Ranking minibinder variants against a plant protein kinase

The target is a protein kinase domain-containing protein from Asteraceae, possibly one domain of it: MEEPQKPKLTPNELFPLWGSSKNQLNPLQSHRIVVERQWQETIDPQKLLLGKVIGRGSFGVVHKGSYDGQTVAVKVLDFGDTKITEASMAFLKEDFIKEVNVWQTLDHPNITKMIGATMSMTKNCRQKNKKTKTESNFCIVCEYVKGGSLRSYLLKNRNKKLPFKTFIRFALDIAKGLSYLHSKKVIHRDVKPENMLIDKQHMTIKHTDFGESIFEPSELLYTTGERGTRGFMAPEVVSRKPYGRKCDVYSFGICLWEIYNCDIAYTYNLDNLTPDIYQEMRPSIPMDCPRSLAHLMERCWDKDPGKRPEMKEVVVQLEAIERYEGCQMTSEELQLGGCFGFGLFRLGRNVYRTPNRCTVRRNSERS

The starting design is a 66-residue minibinder: MEEIIEELEERIGDLLMQIRRARVQMRVAGKPSPAQRRKLKELLRQLEKAKQAYEAAEVAKRRASE

Structure prediction before any mutation:
């Protein structure tokens, strides 16, 4: 007999199109009804124990915890201390369901594993940290990754170049995770070091936090609406133009720069920039950066998304860079025996120059 | 020093949640009021200051341990 083919809901069918119409049902109510009919609890709340807070974000807090005797991380959505309107609750519930629907489909070494989710978390969950106000019934249970965020790691090592082996391993792990996401037609939309965890046992990187993620529309190359974090958002996103998966490639390019330098790419005050200024800003690539890596960064953060490589090509390029740098020791003999002419680009003084070292414009007197 | 860093982490987390709340309220409104825009802008300014303080505290902690 034929295998039953469960119909897959497209993003539009799970999350009705964002539009306005005065002559139809409230989209929030219609969407909420559909989502509630299809929701299944995948966590038994009575087996869940909350421990100390190990992270905080716009969603709420992450606890270290236990689920059925296993150490886990528990992402608890926080609705705040004040009364929430029914309309606001509907949006927050929609965001939760969207994140679960994306994350539950993912299985890759460089993606944090989701164990399950519940809307019925109970107050009988034991808490060991009295600093946390846990009033939400909504949580996502995922694997516990011991090592903290990549952001924290980079801050602790600020202004210290990582060994190249560490840099390239981190870059490859991140790129492989994104390549996997894109192969599943998932756009992350918030690629940044804060959303990456270091597994210190294996020294690997895992992507996390799928709250901004979306299934790529099958009929469209783009998704409208501003999503993400300034500095990492592609110019087309900031300009509110249609965009697709190439926005993640741009963000990856900024991540490459931050990991290579163990530094922050931009100042914190990016929110006041016009799209025209924002689209020209790039961090300065240091003179000691290998040319192949500098070229890859520039391709990844090209203003034109069509010129950015696919993430699967980025992985191939990073693997080539890894092999080339592994051969640099044999190139030492080439430099020793090299004559004039062949060694010009190896003098170290003829380093990469970026014509797009664009900061806030020099005419800062604009209003 | 660890106490200051923890307090800043809590402050940043609280600001991030308030910012998310403000953005949801603006989505509900459809066309945000000038007051809503001002509130979001002030929250973002406070977040920037808190992040800068956190970064400075982490640098100071590292130097004290070296």
């Amino acid at each position: 007999m034929e295998e039953p083919q469960k119909p897959k809901l497209t993003p539009n069918e799970l999350f009705p199109l964002w539009g306005s119409s005065k002559n139809q049902l409230n989209p929030l109510q219609s969407h909420r009804i559909v989502v509630e009919r299809q929701w299944q609890e995948t966590i038994d709340p009575q087996k869940l124990l909350l421990g100390k807070v190990i992270g905080r974000g716009s969603f709420g807090v992450v606890h270290k915890g236990s689920y059925d005797g296993q150490t886990v991380a528990v992402k608890v959505l926080d609705f705040g201390d004040t009364k929430i309107t029914e309309a606001s609750m509907a949006f927050l519930k929609e965001d939760f369901i969207k994140e679960v629907n994306v994350w539950q489909t993912l299985d890759h070494p460089n993606i944090t594993k989701m164990i399950g989710a519940t809307m019925s978390m109970t107050k009988n969950c034991r808490q060991k940290n009295k600093k946390t106000k846990t009033e939400s019934n909504f949580c996502i249970v995922c694997e516990y990754v011991k090592g903290g965020s990549l952001r924290s790691y980079l801050l602790k090592n600020r202004n210290k170049k990582l060994p190249f082996k560490t840099f390239i391993r981190f870059a490859l792990d991140i790129a492989k995770g994104l390549s996997y996401l894109h192969s599943k037609k998932v756009i992350h939309r918030d690629v940044k070091p804060e959303n990456m965890l270091i597994d210190k046992q294996h020294m690997t990187i895992k992507h996390t936090d799928f709250g901004e993620s979306i299934f790529e529309p099958s009929e469209l190359l783009y998704t409208t609406g501003e999503r993400g974090t300034r500095g990492f958002m592609a110019p087309e996103v900031v300009s509110r133009k249609p965009y697709g998966r190439k926005c993640d490639v741009y963000s990856f390019g900024i991540c490459l720069w931050e990991i290579y330098n163990c530094d922050i790419a931009y100042t914190y005050n990016l929110d006041n920039l016009t799209p025209d200024i924002y689209q020209e800003m790039r961090p300065s690539i240091p003179m000691d950066c290998p040319r192949s890596l500098a070229h890859l960064m520039e391709r990844c953060w090209d203003k034109d998304p069509g010129k950015r490589p696919e993430m699967k090509e980025v992985v191939v390029q990073l693997e080539a860079i890894e092999r080339y740098e592994g051969c640099q020791m044999t190139s030492e003999e080439l430099q020793l025996g090299g004559c004039f002419g062949f060694g010009l680009f190896r003098l170290g003084r003829n380093v990469y120059r970026t014509p797009n070292r664009c900061t806030v414009r020099r005419n800062s007197e604009r209003s | 020093m660890e106490e200051i860093i923890e307090e800043l982490e809590e402050r940043i987390g609280d600001l991030l949640m308030q910012i998310r709340r403000a953005r949801v309220q603006m989505r509900v409104a459809g066309k945000p009021s000038p007051a809503q825009r001002r509130k979001l802008k002030e929250l973002l300014r406070q977040l920037e200051k808190a992040k800068q303080a956190y970064e400075a505290a982490e640098v100071a902690k590292r130097r004290a341990s070296e």

On the target, the site takes in strand residue R56, the G57 to G60 loop, a loop carrying F79, T82 and I84, and a helix presenting F91, L92 and D95. It continues past charged loop residues such as E194 and E226 to helical L155 and K156 and the loop around Y268. All structures and binding effects here are computed rather than measured. Each round mutates the best design so far, the parent.

The first round makes R20->T in the binder's first helix and is predicted to weaken binding. Neither the start nor the variant can be placed reliably on the target, so contacts cannot explain the loss. R20 stays.

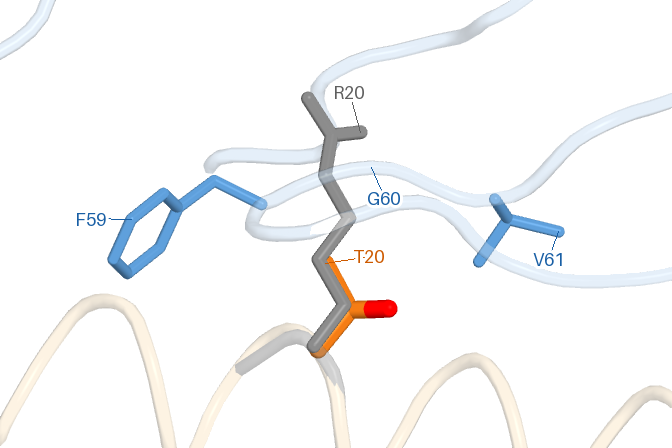
R20->T near target F59, G60 and V61, with the old binder laid onto the new pose, the old side chain gray, the new one orange and target residues blue. Each close-up shows one of several predicted models, with close polar atoms joined by dashes; the text goes by what most predictions agree on, which may be fewer bonds.

Round two pairs M17->Q with V28->E on the same helix, and predicted binding falls. Both replace hydrophobic side chains with polar ones, but there is no dependable pose to interpret and neither is tested alone. The parent stands.

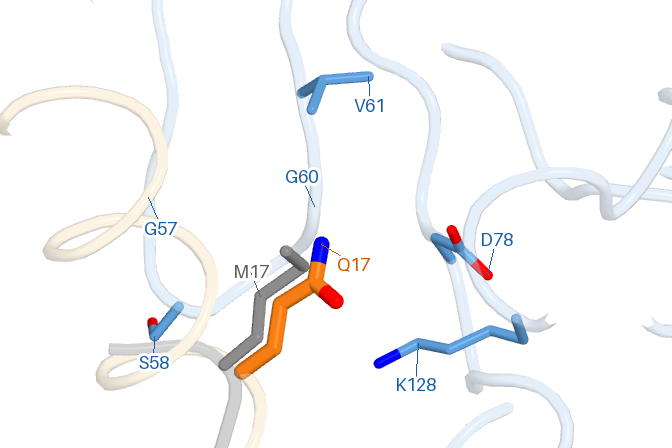
M17->Q with target G57, S58, G60, V61 and D78.

In round three, L16->Y is predicted to strengthen binding greatly. The binder now has a credible pose, with Y16 on its first helix lying against target R56, G57 and S58. Glycine leaves the backbone accessible, and a flat aromatic ring plausibly covers that surface better than a branched leucine. This variant becomes the parent.

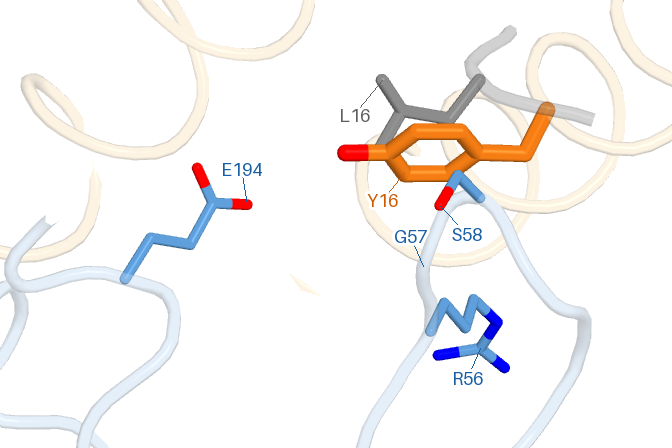
L16->Y with target R56, G57, S58 and E194.

Round four combines Y16->L with R21->K, at a large cost to predicted binding. In the parent, binder R21 rests against target F79 and T82 and hydrogen bonds to their backbone; the variant has no reliable placement. Given round three, losing the tyrosine is the likely cause, although the lysine may contribute. Neither mutation is kept.

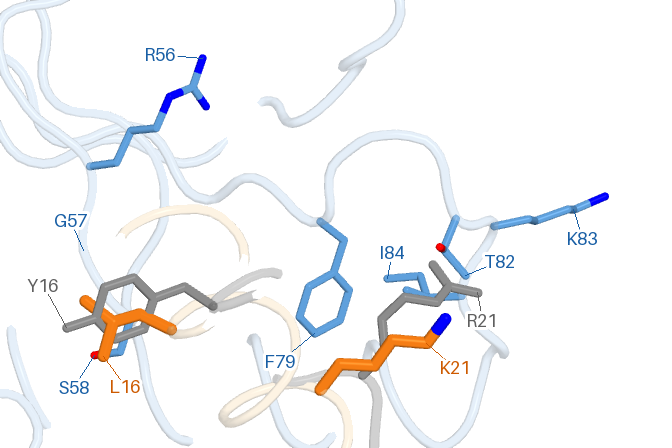
Y16->L and R21->K with target R56, G57, S58, F79 and T82.

R20->G, in round five, is predicted to weaken binding sharply. The parent's R20 hydrogen bonds to the backbone of target G57, S58, F59 and D78 while leaning on F59 and L92. Glycine has no side chain to do either job, which probably explains why the pose becomes uncertain. The arginine remains.

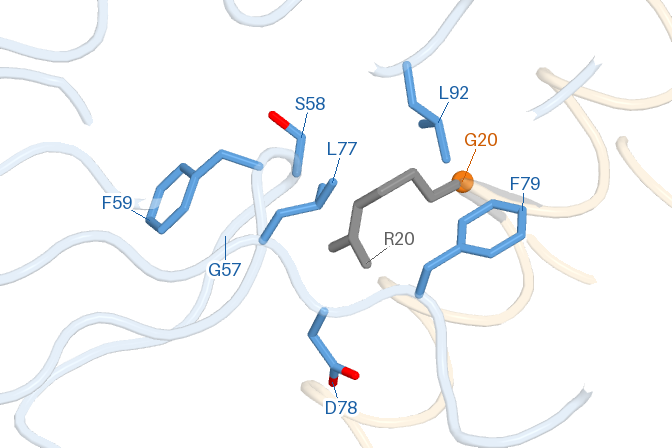
R20->G laid onto the parent's pose, with target G57, S58, F59, D78 and L92.

Round six tries E48->F on the second helix and leaves predicted binding about the same. The glutamate has no consistent partner, whereas the ring meets target Y268 and N269. Binder Q52 gains a hydrogen bond to the backbone of target T267, while binder E9 loses its backbone hydrogen bond to target R56. These may offset each other, and the parent is retained.

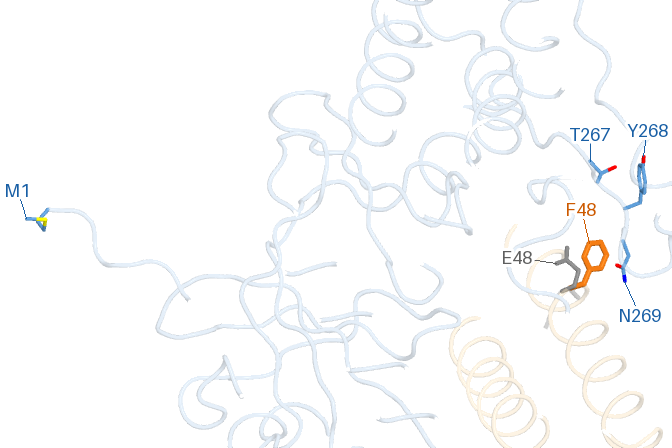
E48->F with target T267, Y268 and N269.

With R20->Y in round seven, predicted binding is much weaker. The tyrosine contacts target F59, F79 and L92 and hydrogen bonds to D95, but the arginine's backbone bonds are gone. The pose shifts, and the losses include a salt bridge from binder E55 to target R151. Bulk apparently cannot replace a guanidinium group that donates to several carbonyls, and R20 is kept.

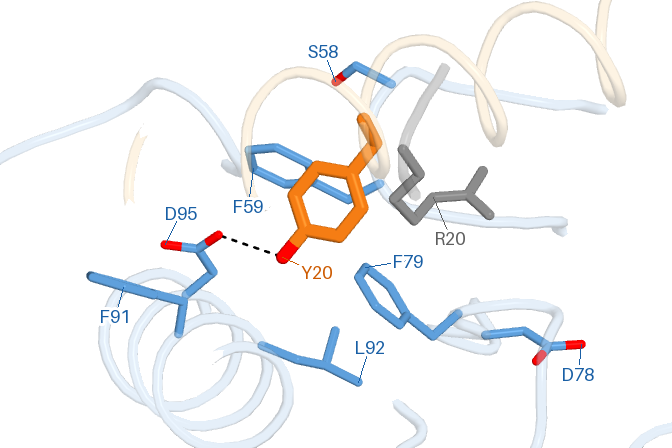
R20->Y with target F59, F79, L92 and D95.

Round eight, L44->Q with E48->A, makes no appreciable difference to predicted binding. Neither original side chain on the second helix engages the target steadily. Afterwards binder Q44 only grazes target E226 and A48 remains free, though binder R21 adds a hydrogen bond to target T82. Both positions seem peripheral in this pose, and the mutations are dropped.

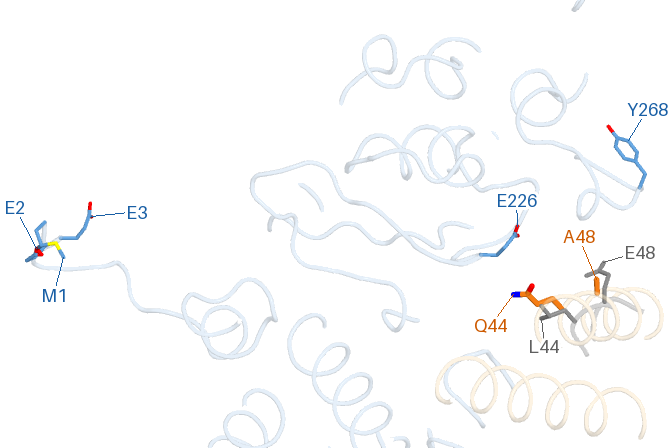
L44->Q and E48->A with target E226 and Y268.

Round nine brings R20->W and K41->Y, which together are predicted to weaken binding severely. No trustworthy pose remains. Binder K41, on the second helix, has no stable contact in the parent, so suspicion falls on the loss of R20's backbone bonds, in line with the other replacements there. The parent is unchanged.

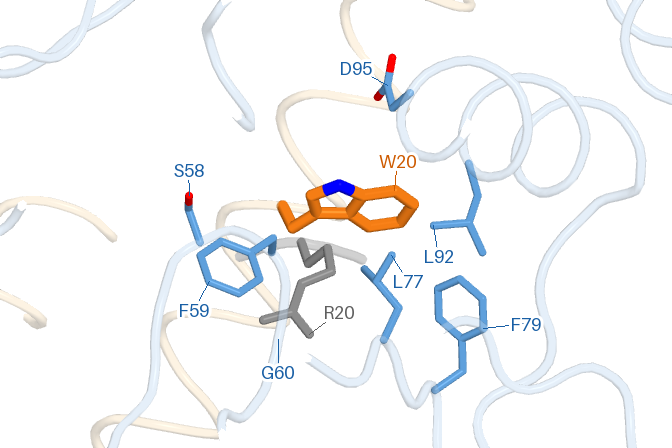
R20->W with target S58, F59, F79, L92 and D95.

In round ten, R21->L with L44->R is predicted to strengthen binding. Binder L21 gives up the arginine's backbone bonds to target F79 and T82 and nestles against T82 and I84, while R44, like the leucine before it, finds no steady partner. As the pose shifts, binder R23 forms a salt bridge with target E212 and binder V24 reaches target F91. Binder R20 meets target L77 but loses its bonds to G57 and F59. Leucine may suit the nonpolar surface around target I84, though neither mutation is isolated. Both go forward.

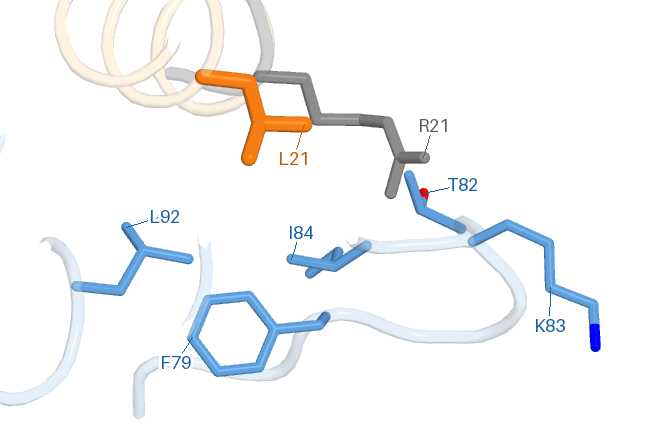
R21->L with target F79, T82, I84 and L92.

Round eleven makes E48->F, K49->E and E58->I, and predicted binding improves. None of the three original residues on the second helix holds a target contact. Now binder F48 lies against target Y268 and N269, and binder I58 against target L155 and K156, while E49 stays unengaged. The pose moves, bringing binder E10 to target R56 and binder M17 to target S58 and G60, and parting binder E55 from target R151. Added hydrophobic contact is a reasonable explanation, but E48->F alone was neutral in an earlier parent, and no single mutation can be credited. All three enter the parent.

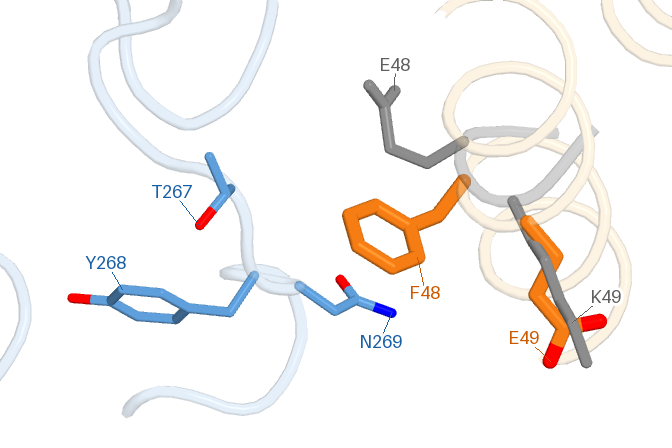
E48->F and K49->E with target T267, Y268 and N269.

E10->W and K51->W, in round twelve, leave predicted binding essentially level. Binder position 10 touches target R56 with either side chain. Binder K51 forms a salt bridge with target E194 but sits near the like charge of K192; tryptophan exchanges both for contact with target R151 and E194. Binder V24 and Q52 also lose their holds on target F91 and T267, respectively. Gains and losses may cancel, and the parent stays.

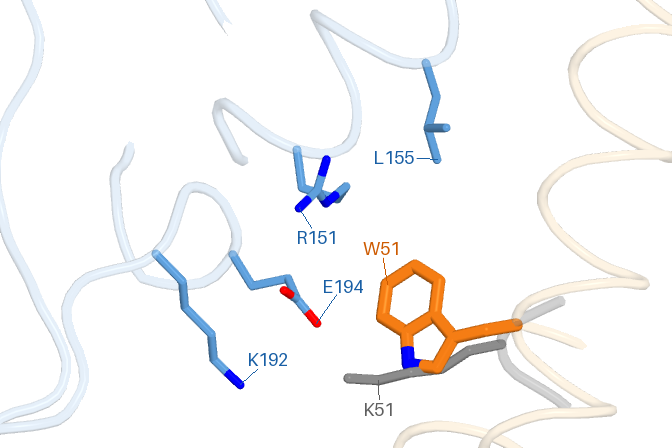
K51->W with target R151, L155, K192 and E194.

Round thirteen tests V59->I with R62->A, and predicted binding hardly moves. Binder I59 sits more fully against target L155 and R158, which the valine only brushes. Binder A62 touches target K156, giving up the arginine's hydrogen bond to the backbone of target R158 but also its possible repulsion with K160. The trade looks even, and neither mutation is adopted.

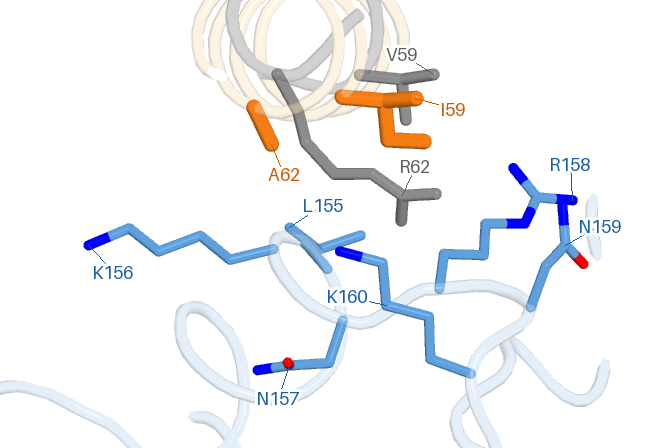
V59->I and R62->A with target L155, K156, R158 and K160.

In round fourteen, E55->D is predicted to leave binding much as it is. The glutamate lies along target L155 and I264; the shorter aspartate keeps L155 and forms a salt bridge with target R151. Binder M17 and L21 lose contact with target S58 and T82, respectively, perhaps offsetting the new charge pair. E55 is retained.

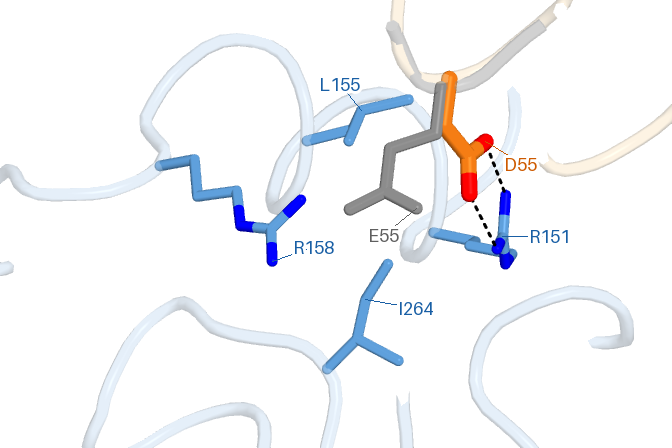
E55->D with target R151, L155 and I264.

The best design overall comes from round eleven and carries L16->Y, R21->L, L44->R, E48->F, K49->E and E58->I. Its interface is modelled with confidence, and it is predicted to bind far more strongly than the start.

Its sequence is: MEEIIEELEERIGDLYMQIRLARVQMRVAGKPSPAQRRKLKELRRQLFEAKQAYEAAIVAKRRASE

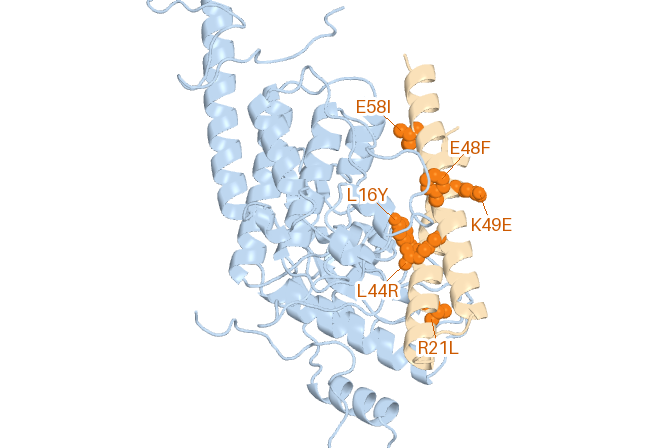
The whole final complex, with the target pale blue, the binder pale orange and side chains that differ from the start as orange spheres.

The predictions favor, above all, two residues on the binder's first helix. One is tyrosine at 16, which in the final model covers target G57 and S58 and hydrogen bonds to E194. The other is arginine at 20, which bonds to the backbone of target S58 and lies against F79 and L92. Around them, nonpolar binder residues at 17, 21, 24 and 28 cover the target patch formed by F79, I84, F91 and L92. Binder R23 pairs with target E212, and binder R27 with target E94 and D95, though neither arginine is tested by mutation.

On the second helix, the predictions favor a combination that includes an aromatic ring at 48 beside target Y268, a hydrophobic side chain at 58 beside target L155, and arginine at 44, which reaches target E226 in the final model. The substitutions tried at binder positions 10, 51, 55, 59 and 62 bring no predicted gain. The changes to avoid, on these predictions, are returning to leucine at 16, making 17 and 28 polar together, and replacing R20 with either a small or an aromatic residue.